# Designing an antibody Fv against SycN

The target is the chaperone SycN from Yersinia enterocolitica serotype O:8 / biotype 1B: MSWIEPIISHFCQDLGVPTSSPLSPLIQLEMAQSGTLQLEQHGATLTLWLARSLAWHRCEDAMVKALTLTAAQKSGTLPLRAGWLGESQLVLFVSLDERSLTLPLLHQAFEQLLRLQQEVLAP

The starting Fv is: VH: QVQLVQSGAEVKKPGASVKVSCKAFGYTYTYSASHWVRQAPGQGLEWVGWIFLFLGKTNYAQKFQGRVTMTRDTSISTAYMELSRLRSDDTAVYYCARSNLMGENPSAFQYWGQGTMVTVSS VL: DIQMTQSPSSVSASVGDRVTIACRASQSISNFLNWYQQRPGKAPQLLIYAADKLQSGVPSRFSGSGSGTDFTLTINSLQPEDFATYYCQQTLKYPYTFGGGTKLEIK

In silico complex, binder last:
Amino acid sequence: MSWIEPIISHFCQDLGVPTSSPLSPLIQLEMAQSGTLQLEQHGATLTLWLARSLAWHRCEDAMVKALTLTAAQKSGTLPLRAGWLGESQLVLFVSLDERSLTLPLLHQAFEQLLRLQQEVLAP
Amino acid sequence: QVQLVQSGAEVKKPGASVKVSCKAFGYTYTYSASHWVRQAPGQGLEWVGWIFLFLGKTNYAQKFQGRVTMTRDTSISTAYMELSRLRSDDTAVYYCARSNLMGENPSAFQYWGQGTMVTVSS
Amino acid sequence: DIQMTQSPSSVSASVGDRVTIACRASQSISNFLNWYQQRPGKAPQLLIYAADKLQSGVPSRFSGSGSGTDFTLTINSLQPEDFATYYCQQTLKYPYTFGGGTKLEIK
């Protein structure tokens, strides 16, 4: 917690997310277009969760596309993963090792999750 | 070559507003921060605030809260700062600056505009 | 707010000299410290980021050091074009704050 707290806090400030000291183990940001971002600390891992509710008729196609895109292992990208919450929430996520955490890595992770969400939802 | 070009000098009376623009050339990323920094004549640098161009979120220094509004139009690569209820101690050169949040220097102001002189006098 | 104190406020030196400029933060800022050069009538330019990392295109005679609260900018073998004012800046917490500046004058 101690040495990574400034990094996580700075990232939250960059996104306009109020934070406490000490940081909550779960931090949440609601976004109008992209859904909910959560930052979860558990053990030596920080996980970024991006969840978005979808219209019912889009769920099957979106999940197939998300699983297809995350199964492709690309050099130079983070290991993004996909899942579901309930019947209608697409969840995209990535876990980061706290021991190598940097502020640009957090921004890269968030940007990659957003790009993946956009690609999954593109016609 | 990234270049930030700001709107021209402004002379305003106390109580008026000013809106300064900052257009980026050679810059295609919206995942970046547009900062505003001012410098009164003969004085040091003072951070006014910033706008996250991707989300449109803003963060203002407390001393400007309620008087400053930062916006952007990503279709023309332009950020704006509007300062209202001007007073004589707002006389300064206003700079826009950009940082690449995903780069090696995510909080550093890598690119700067040429500055816009705003003079507030009666 | 995190206060940034620079010293000295001005310095006169000759071409070829080694110059050091100090910057102190009112609380630990880890390595969230940048250095800028501002020539008269011009916008600031980034020299050093993350306390000790040289920005691309900046001459190697510039270097930064420090962590926590105490930071130093060093200019080895001063050149005529180095006549400028230098600012440190913390970027750990909003509001971002600058030091008061150090004016470097060439004898």
């Amino acid at each position: 917690m101690s040495w990574i707290e400034p990094i996580i806090s700075h990232f939250c400030q960059d996104l306009g997310v109020p934070t406490s000291s000490p940081l909550s183990p779960l931090i949440q940001l609601e976004m109008a277009q992209s859904g909910t971002l959560q930052l979860e600390q558990h053990g030596a891992t920080l996980t970024l969760w991006l969840a978005r509710s979808l219209a019912w008729h889009r769920c099957e196609d979106a999940m197939v596309k998300a699983l297809t895109l995350t199964a492709a292992q690309k050099s130079g990208t983070l290991p993004l993963r996909a899942g579901w919450l309930g019947e209608s929430q697409l969840v995209l996520f990535v876990s980061l090792d706290e021991r190598s955490l940097t502020l640009p890595l957090l921004h890269q992770a968030f940007e990659q999750l957003l790009r993946l969400q956009q690609e999954v939802l593109a016609p | 070559q990234v270049q930030l070009v700001q709107s021209g000098a402004e002379v305003k009376k106390p109580g008026a507003s000013v809106k300064v623009s900052c257009k980026a050339f050679g810059y295609t990323y919206t995942y970046s921060a547009s900062h505003w920094v001012r410098q009164a004549p003969g004085q040091g640098l003072e951070w006014v605030g910033w706008i996250f161009l991707f989300l449109g979120k803003t963060n203002y220094a407390q001393k400007f809260q309620g008087r400053v509004t930062m916006t952007r139009d990503t279709s023309i690569s332009t950020a704006y700062m509007e300062l209202s209820r001007l007073r004589s101690d707002d006389t300064a050169v206003y700079y826009c600056a950009r940082s690449n949040l995903m780069g090696e220097n995510p909080s550093a102001f890598q690119y700067w505009g040429q500055g816009t002189m705003v003079t507030v006098s009666s | 707010d995190i206060q940034m104190t620079q010293s000295p406020s001005s310095v006169s030196a000759s071409v070829g000299d080694r110059v050091t400029i100090a910057c102190r933060a009112s609380q630990s800022i880890s390595n969230f410290l940048n250095w800028y050069q501002q020539r008269p009538g011009k916008a600031p330019q980034l020299l050093i980021y993350a306390a000790d990392k040289l920005q691309s295109g900046v001459p190697s005679r510039f270097s930064g050091s420090g962590s926590g609260t105490d930071f130093t900018l060093t200019i080895n073998s001063l050149q005529p074009e180095d006549f400028a004012t230098y600012y440190c800046q913390q970027t750990l917490k909003y509001p971002y704050t600058f030091g008061g500046g150090t004016k470097l004058e060439i004898k």

The site is mostly helical and joins two stretches of SycN. In the starting model, target His10, Gln13, Asp14 and Leu15 meet the VL loops and CDR-H2, while the stretch from target Leu103 to Leu114 meets the VH loops. Binder residues are marked VH or VL and numbered sequentially along each chain.

All structures and outcomes here are computed predictions, and none has been measured. Each mutant is made from, and compared with, the best design so far, called the template.

## 1. VH Tyr31, Phe52 and Met102

Changing VH Tyr31 to Asn, Phe52 to Leu and Met102 to Ser is predicted to weaken binding greatly. In the template, VH Tyr31 hydrogen-bonds to target His107 and lies against Phe110 and Glu111. VH Phe52 covers target Leu15, and VH Met102 rests on target His107, Gln108 and Glu111. The mutant cannot be placed reliably on SycN. Shrinking all three side chains probably removes too much contact surface, though no single change can be blamed.

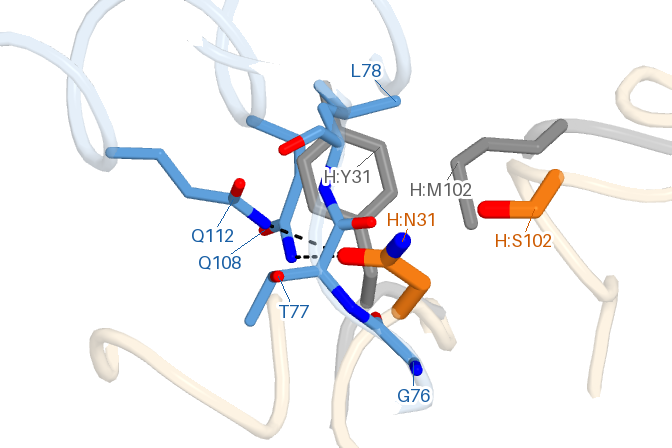
VH Tyr31 to Asn and Met102 to Ser, with the old binder overlaid on the new pose, old side chains in gray, new ones in orange, and target Gly76, Thr77, Leu78, Gln108 and Gln112 in blue. Dashes in these pictures mark polar contacts in a single prediction; the discussion ignores those that don't recur across predictions.

## 2. VL Phe32

VL Phe32 to Trp scores above the starting design and becomes the template. This CDR-L1 residue keeps its contact with target His10 and now also reaches Leu103. The larger ring bridges both stretches of the site, which may outweigh the loss of a hydrogen bond from the VL Leu92 backbone to target Gln13.

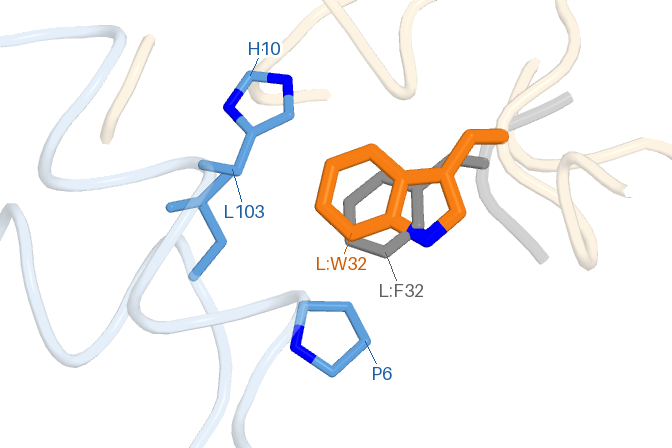
VL Phe32 to Trp, with target Pro6, His10 and Leu103.

## 3. VH Phe54

VH Phe54 to Tyr leaves predicted binding about the same, so the template stays. Either ring sits against target Leu114 from CDR-H2, and the new hydroxyl adds a hydrogen bond to target Gln118. Such a bond may gain little if it merely replaces bonds to water.

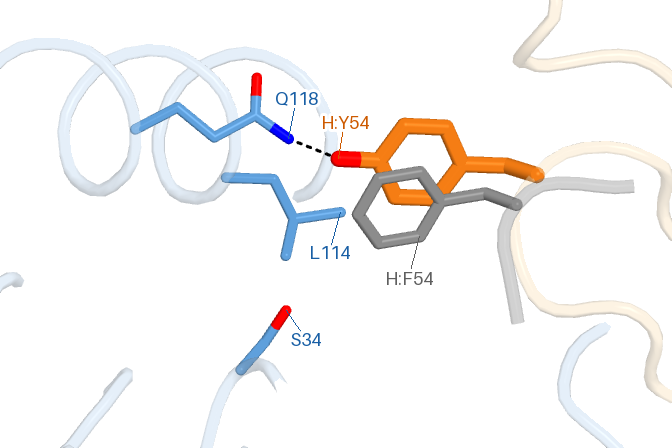
VH Phe54 to Tyr, with target Ser34, Leu114 and Gln118.

## 4. VL Thr91

The VL Thr91 to Asn mutant scores below the template and is dropped. Both residues hydrogen-bond to target His10 through the backbone. Nearby in CDR-L3, the VL Leu92 backbone gains a bond to target His10, while the VL Tyr94 backbone loses its bond to target Gln13. The branched threonine may help set the shape of the loop.

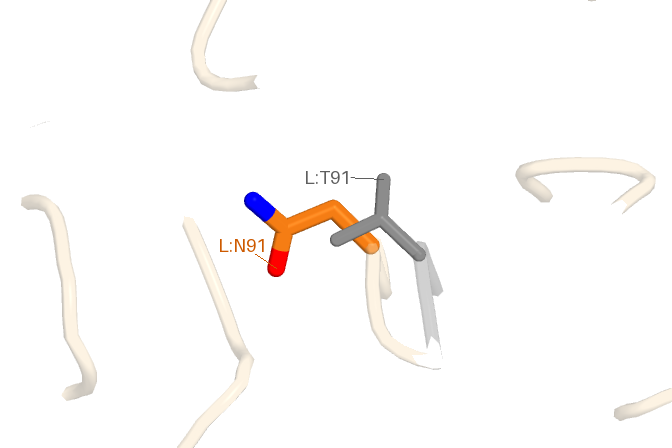
VL Thr91 to Asn, with no target residue near enough to draw.

## 5. VH Phe54

VH Phe54 to Lys is predicted to strengthen binding slightly and is carried forward. Lysine still lies against target Leu114, so this contact does not need a ring. VH Leu55 also picks up target Phe110, but it does so in mutants 3 and 4 as well. The contacts do not explain the small gain.

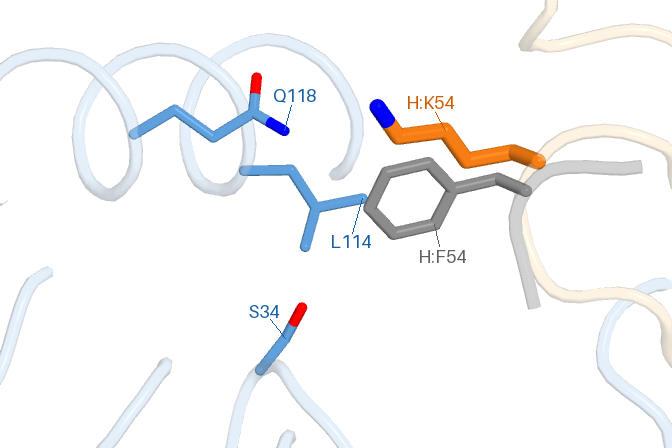
VH Phe54 to Lys, with target Ser34, Leu114 and Gln118.

## 6. VH Phe52

VH Phe52 to His scores about level with the template and is not kept. Phenylalanine sits firmly against target Leu15, whereas histidine only grazes Asp14 and Leu15. Other residues may compensate: VH Trp50 reaches target Leu15, VH Lys57 reaches target Leu29, and the VL Leu92 backbone regains its bond to target Gln13.

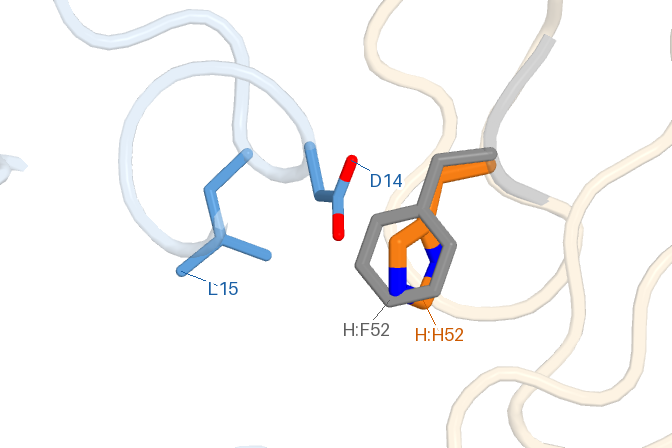
VH Phe52 to His, with target Asp14 and Leu15.

## 7. VH Tyr31

With VH Tyr31 to Gln, the design scores far below the template. Glutamine keeps the hydrogen bond from CDR-H1 to the backbone of target His107 and still touches Glu111. However, it loses the bond to the His107 side chain and the packing against His107 and Phe110. New contacts from VH Thr30 to target Glu111 and from VH Phe52 to target Phe110 do not make up the difference. Tyrosine stays, and its value probably lies in pairing a broad ring with a polar tip.

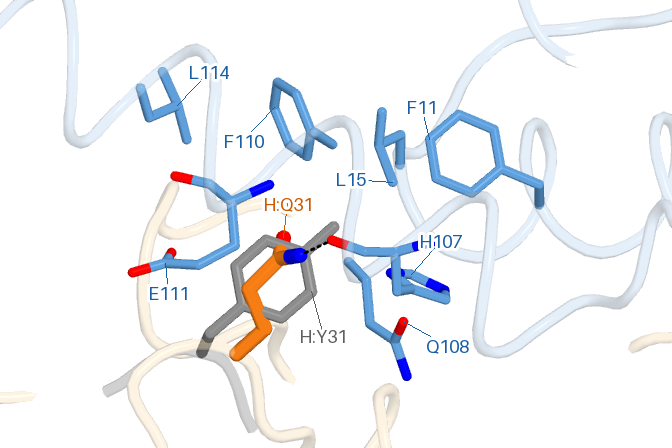
VH Tyr31 to Gln, with target residues including His107, Phe110, Glu111 and Leu114.

## 8. VH Gly103

VH Gly103 to Val is predicted to weaken binding, and glycine is retained. Either residue only brushes target Pro104. The mutant even gains contacts, from VH Ser107 to target His10 and from VL Tyr94 to target Asp14, so contacts do not account for the decline. CDR-H3 may need the backbone freedom of glycine here.

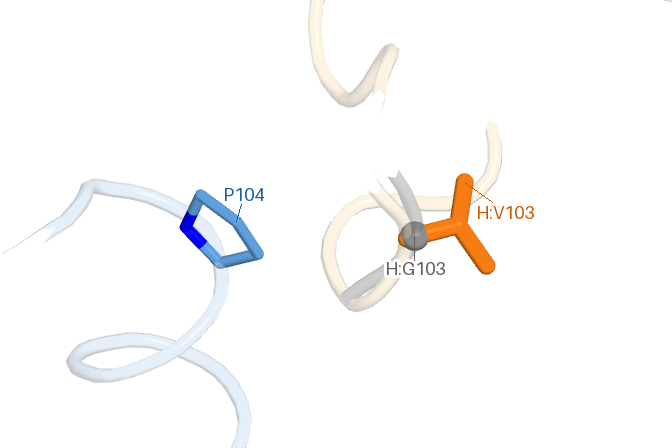
VH Gly103 to Val, with target Pro104.

## 9. VH Tyr29, Trp50 and Gly103

Together, VH Tyr29 to His, Trp50 to His and Gly103 to Ile score far below the template and are discarded. Beforehand, VH Trp50 lies against target Asp14, while VH Tyr29 and Gly103 only skim target Glu111 and Pro104, respectively. The mutant has no dependable modelled position, so its contacts are unknown. A branched residue at VH position 103 may hurt as in mutant 8, and losing the tryptophan could add to that, but the effects cannot be separated.

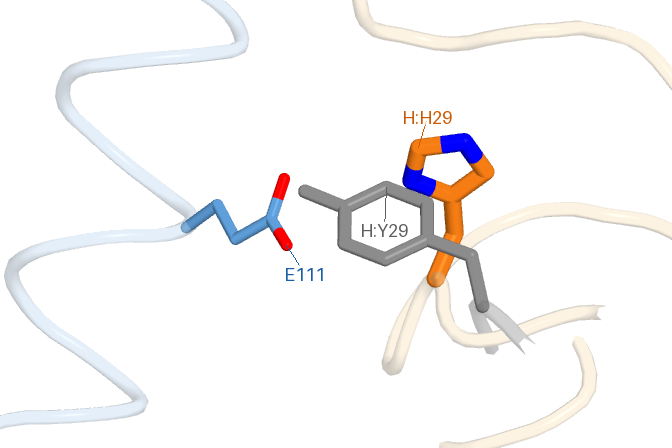
VH Tyr29 to His, with target Glu111.

## 10. VH Phe52, VL Lys93 and VL Tyr96

Combining VH Phe52 to Trp with VL Lys93 to His and Tyr96 to Arg is predicted to weaken binding sharply, and the template stands. VH Trp52 keeps target Leu15 and adds Phe110, while VL position 93 remains at the fringe of target Gln13. VL Arg96 gives up the tyrosine's hydrogen bond and packing with target His10 for a salt bridge to Asp14. VH Pro106 also loses target Leu103. Leaving His10 is a plausible cost, although this mutant does not isolate it.

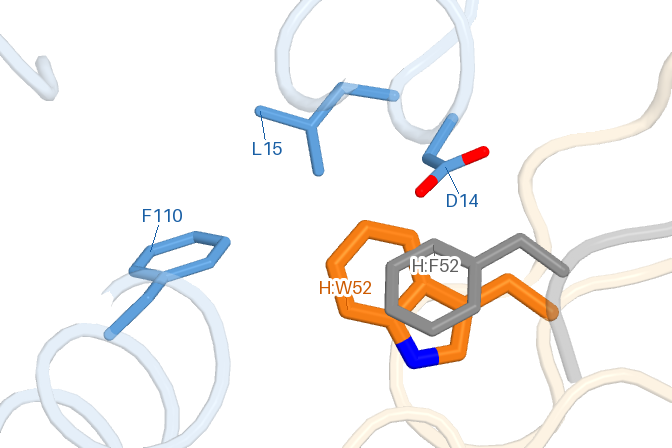
VH Phe52 to Trp, with target Asp14, Leu15 and Phe110.

## 11. VH Tyr29, VH Met102 and VL Trp32

Combining VH Tyr29 to Lys and Met102 to Trp with VL Trp32 to Val is predicted to strengthen binding, and all three changes enter the template. Like methionine, VH Trp102 covers target His107, Gln108 and Glu111. It also reaches target Pro104 and hydrogen-bonds to Glu111, though its backbone bond to Gln108 is gone.

Neither VH Lys29 nor VL Val32 holds a lasting contact, so the bridge between target His10 and Leu103 disappears. VH Lys54 and Pro106 lose target Leu114 and Leu103, respectively. Target His10 now bonds to the backbone of VL Leu92 instead of VL Thr91 and gains packing from VL Tyr94. The new tryptophan is a likely source of the gain, but it is not tested alone.

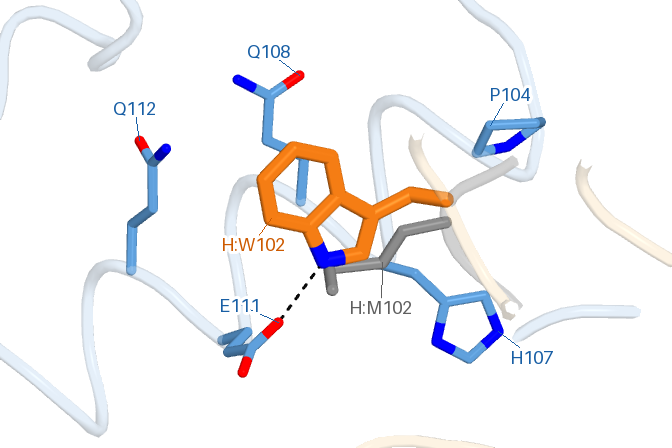
VH Met102 to Trp, with target Pro104, His107, Gln108, Glu111 and Gln112.

## 12. VH Phe52

VH Phe52 to His, made on this template, scores below it and is set aside. The contact with target Leu15 again becomes marginal, this time without the added contacts seen in mutant 6. VH Tyr31 also loses its bond to the backbone of target His107, although VH Lys54 regains target Leu114. The cost of a change thus seems to depend on whether the surrounding interface can compensate.

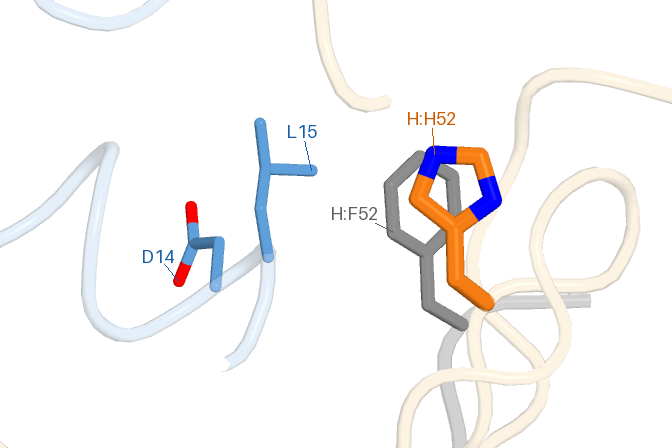
VH Phe52 to His, with target Asp14 and Leu15.

## 13. VH Lys57

Predicted binding is essentially unchanged by VH Lys57 to Ile, and lysine stays. In CDR-H2, lysine lies against target Leu15 and Gly16. Isoleucine keeps only Leu15, while VH Lys54 returns to target Leu114. An aliphatic contact may be enough here, with little role for the charge.

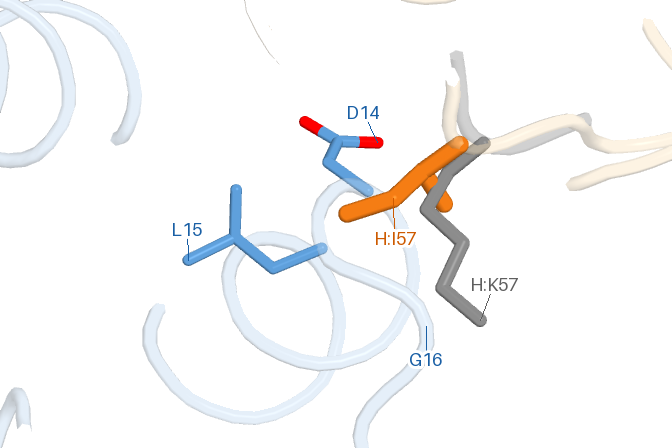
VH Lys57 to Ile, with target Asp14, Leu15 and Gly16.

## 14. VL Tyr94

VL Tyr94 to His scores below the template and is not adopted. Tyrosine lies along target His10 and Gln13 and hydrogen-bonds to Asp14. Histidine packs against and bonds to Gln13 alone, and VL Tyr96 loses its bond to target His10. The shorter side chain apparently cannot span this helical patch.

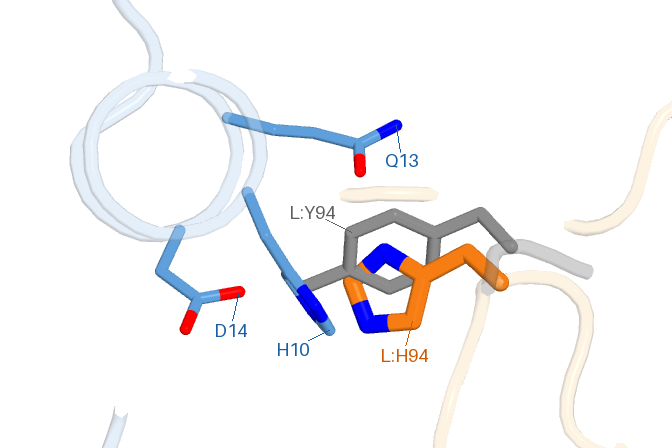
VL Tyr94 to His, with target His10, Gln13 and Asp14.

## 15. VL Tyr94

VL Tyr94 to Ser is predicted to weaken binding, so tyrosine remains. Serine makes no consistent contact with SycN, and both VL Leu92 and Tyr96 lose their hydrogen bonds to target His10. A new salt bridge from VH Lys29 to target Glu111 and a contact from VH Trp102 to target Gln112 do not offset this. Both replacements suggest that VL Tyr94 also steadies its neighbors in CDR-L3.

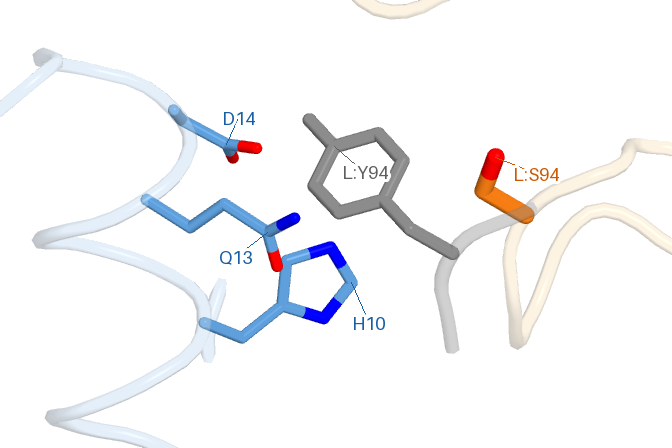
VL Tyr94 to Ser, with target His10, Gln13 and Asp14.

## The resulting design

The best design is mutant 11: VH: QVQLVQSGAEVKKPGASVKVSCKAFGYTKTYSASHWVRQAPGQGLEWVGWIFLKLGKTNYAQKFQGRVTMTRDTSISTAYMELSRLRSDDTAVYYCARSNLWGENPSAFQYWGQGTMVTVSS VL: DIQMTQSPSSVSASVGDRVTIACRASQSISNVLNWYQQRPGKAPQLLIYAADKLQSGVPSRFSGSGSGTDFTLTINSLQPEDFATYYCQQTLKYPYTFGGGTKLEIK

Relative to the start, it carries VH Tyr29 to Lys, Phe54 to Lys and Met102 to Trp, plus VL Phe32 to Val. It scores far above the starting Fv, and its interface is predicted with confidence.

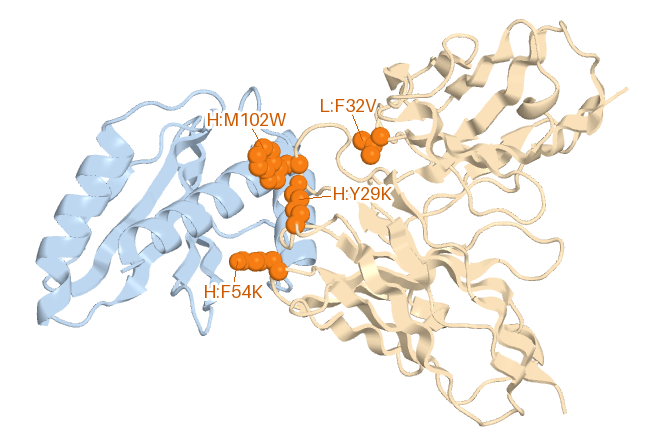
The whole final complex, with SycN in pale blue, the Fv in pale orange and the side chains that differ from the start as orange spheres.

## What SycN wants from a binder

The predictions favor aromatic side chains that both pack and hydrogen-bond. On the target helix carrying His107, Phe110 and Glu111, this means tyrosine at VH 31. Tryptophan at VH 102 fits the same pattern, though its support comes from a combined mutant. Around target His10, Gln13 and Asp14, it means tyrosine at VL 94 and probably at VL 96.

Between these patches, the predictions favor phenylalanine at VH 52 against target Leu15, and the best design keeps VH Trp50 against target Asp14. VH 54 and 57 are more tolerant. At VL 32, tryptophan scores above phenylalanine, yet the best design manages with valine.

The models argue against shrinking VH Tyr31 or VL Tyr94, putting a branched residue in place of VH Gly103, or changing VL Thr91 to Asn. An added hydrogen bond or salt bridge does not by itself promise stronger predicted binding, especially when aromatic packing is lost with it.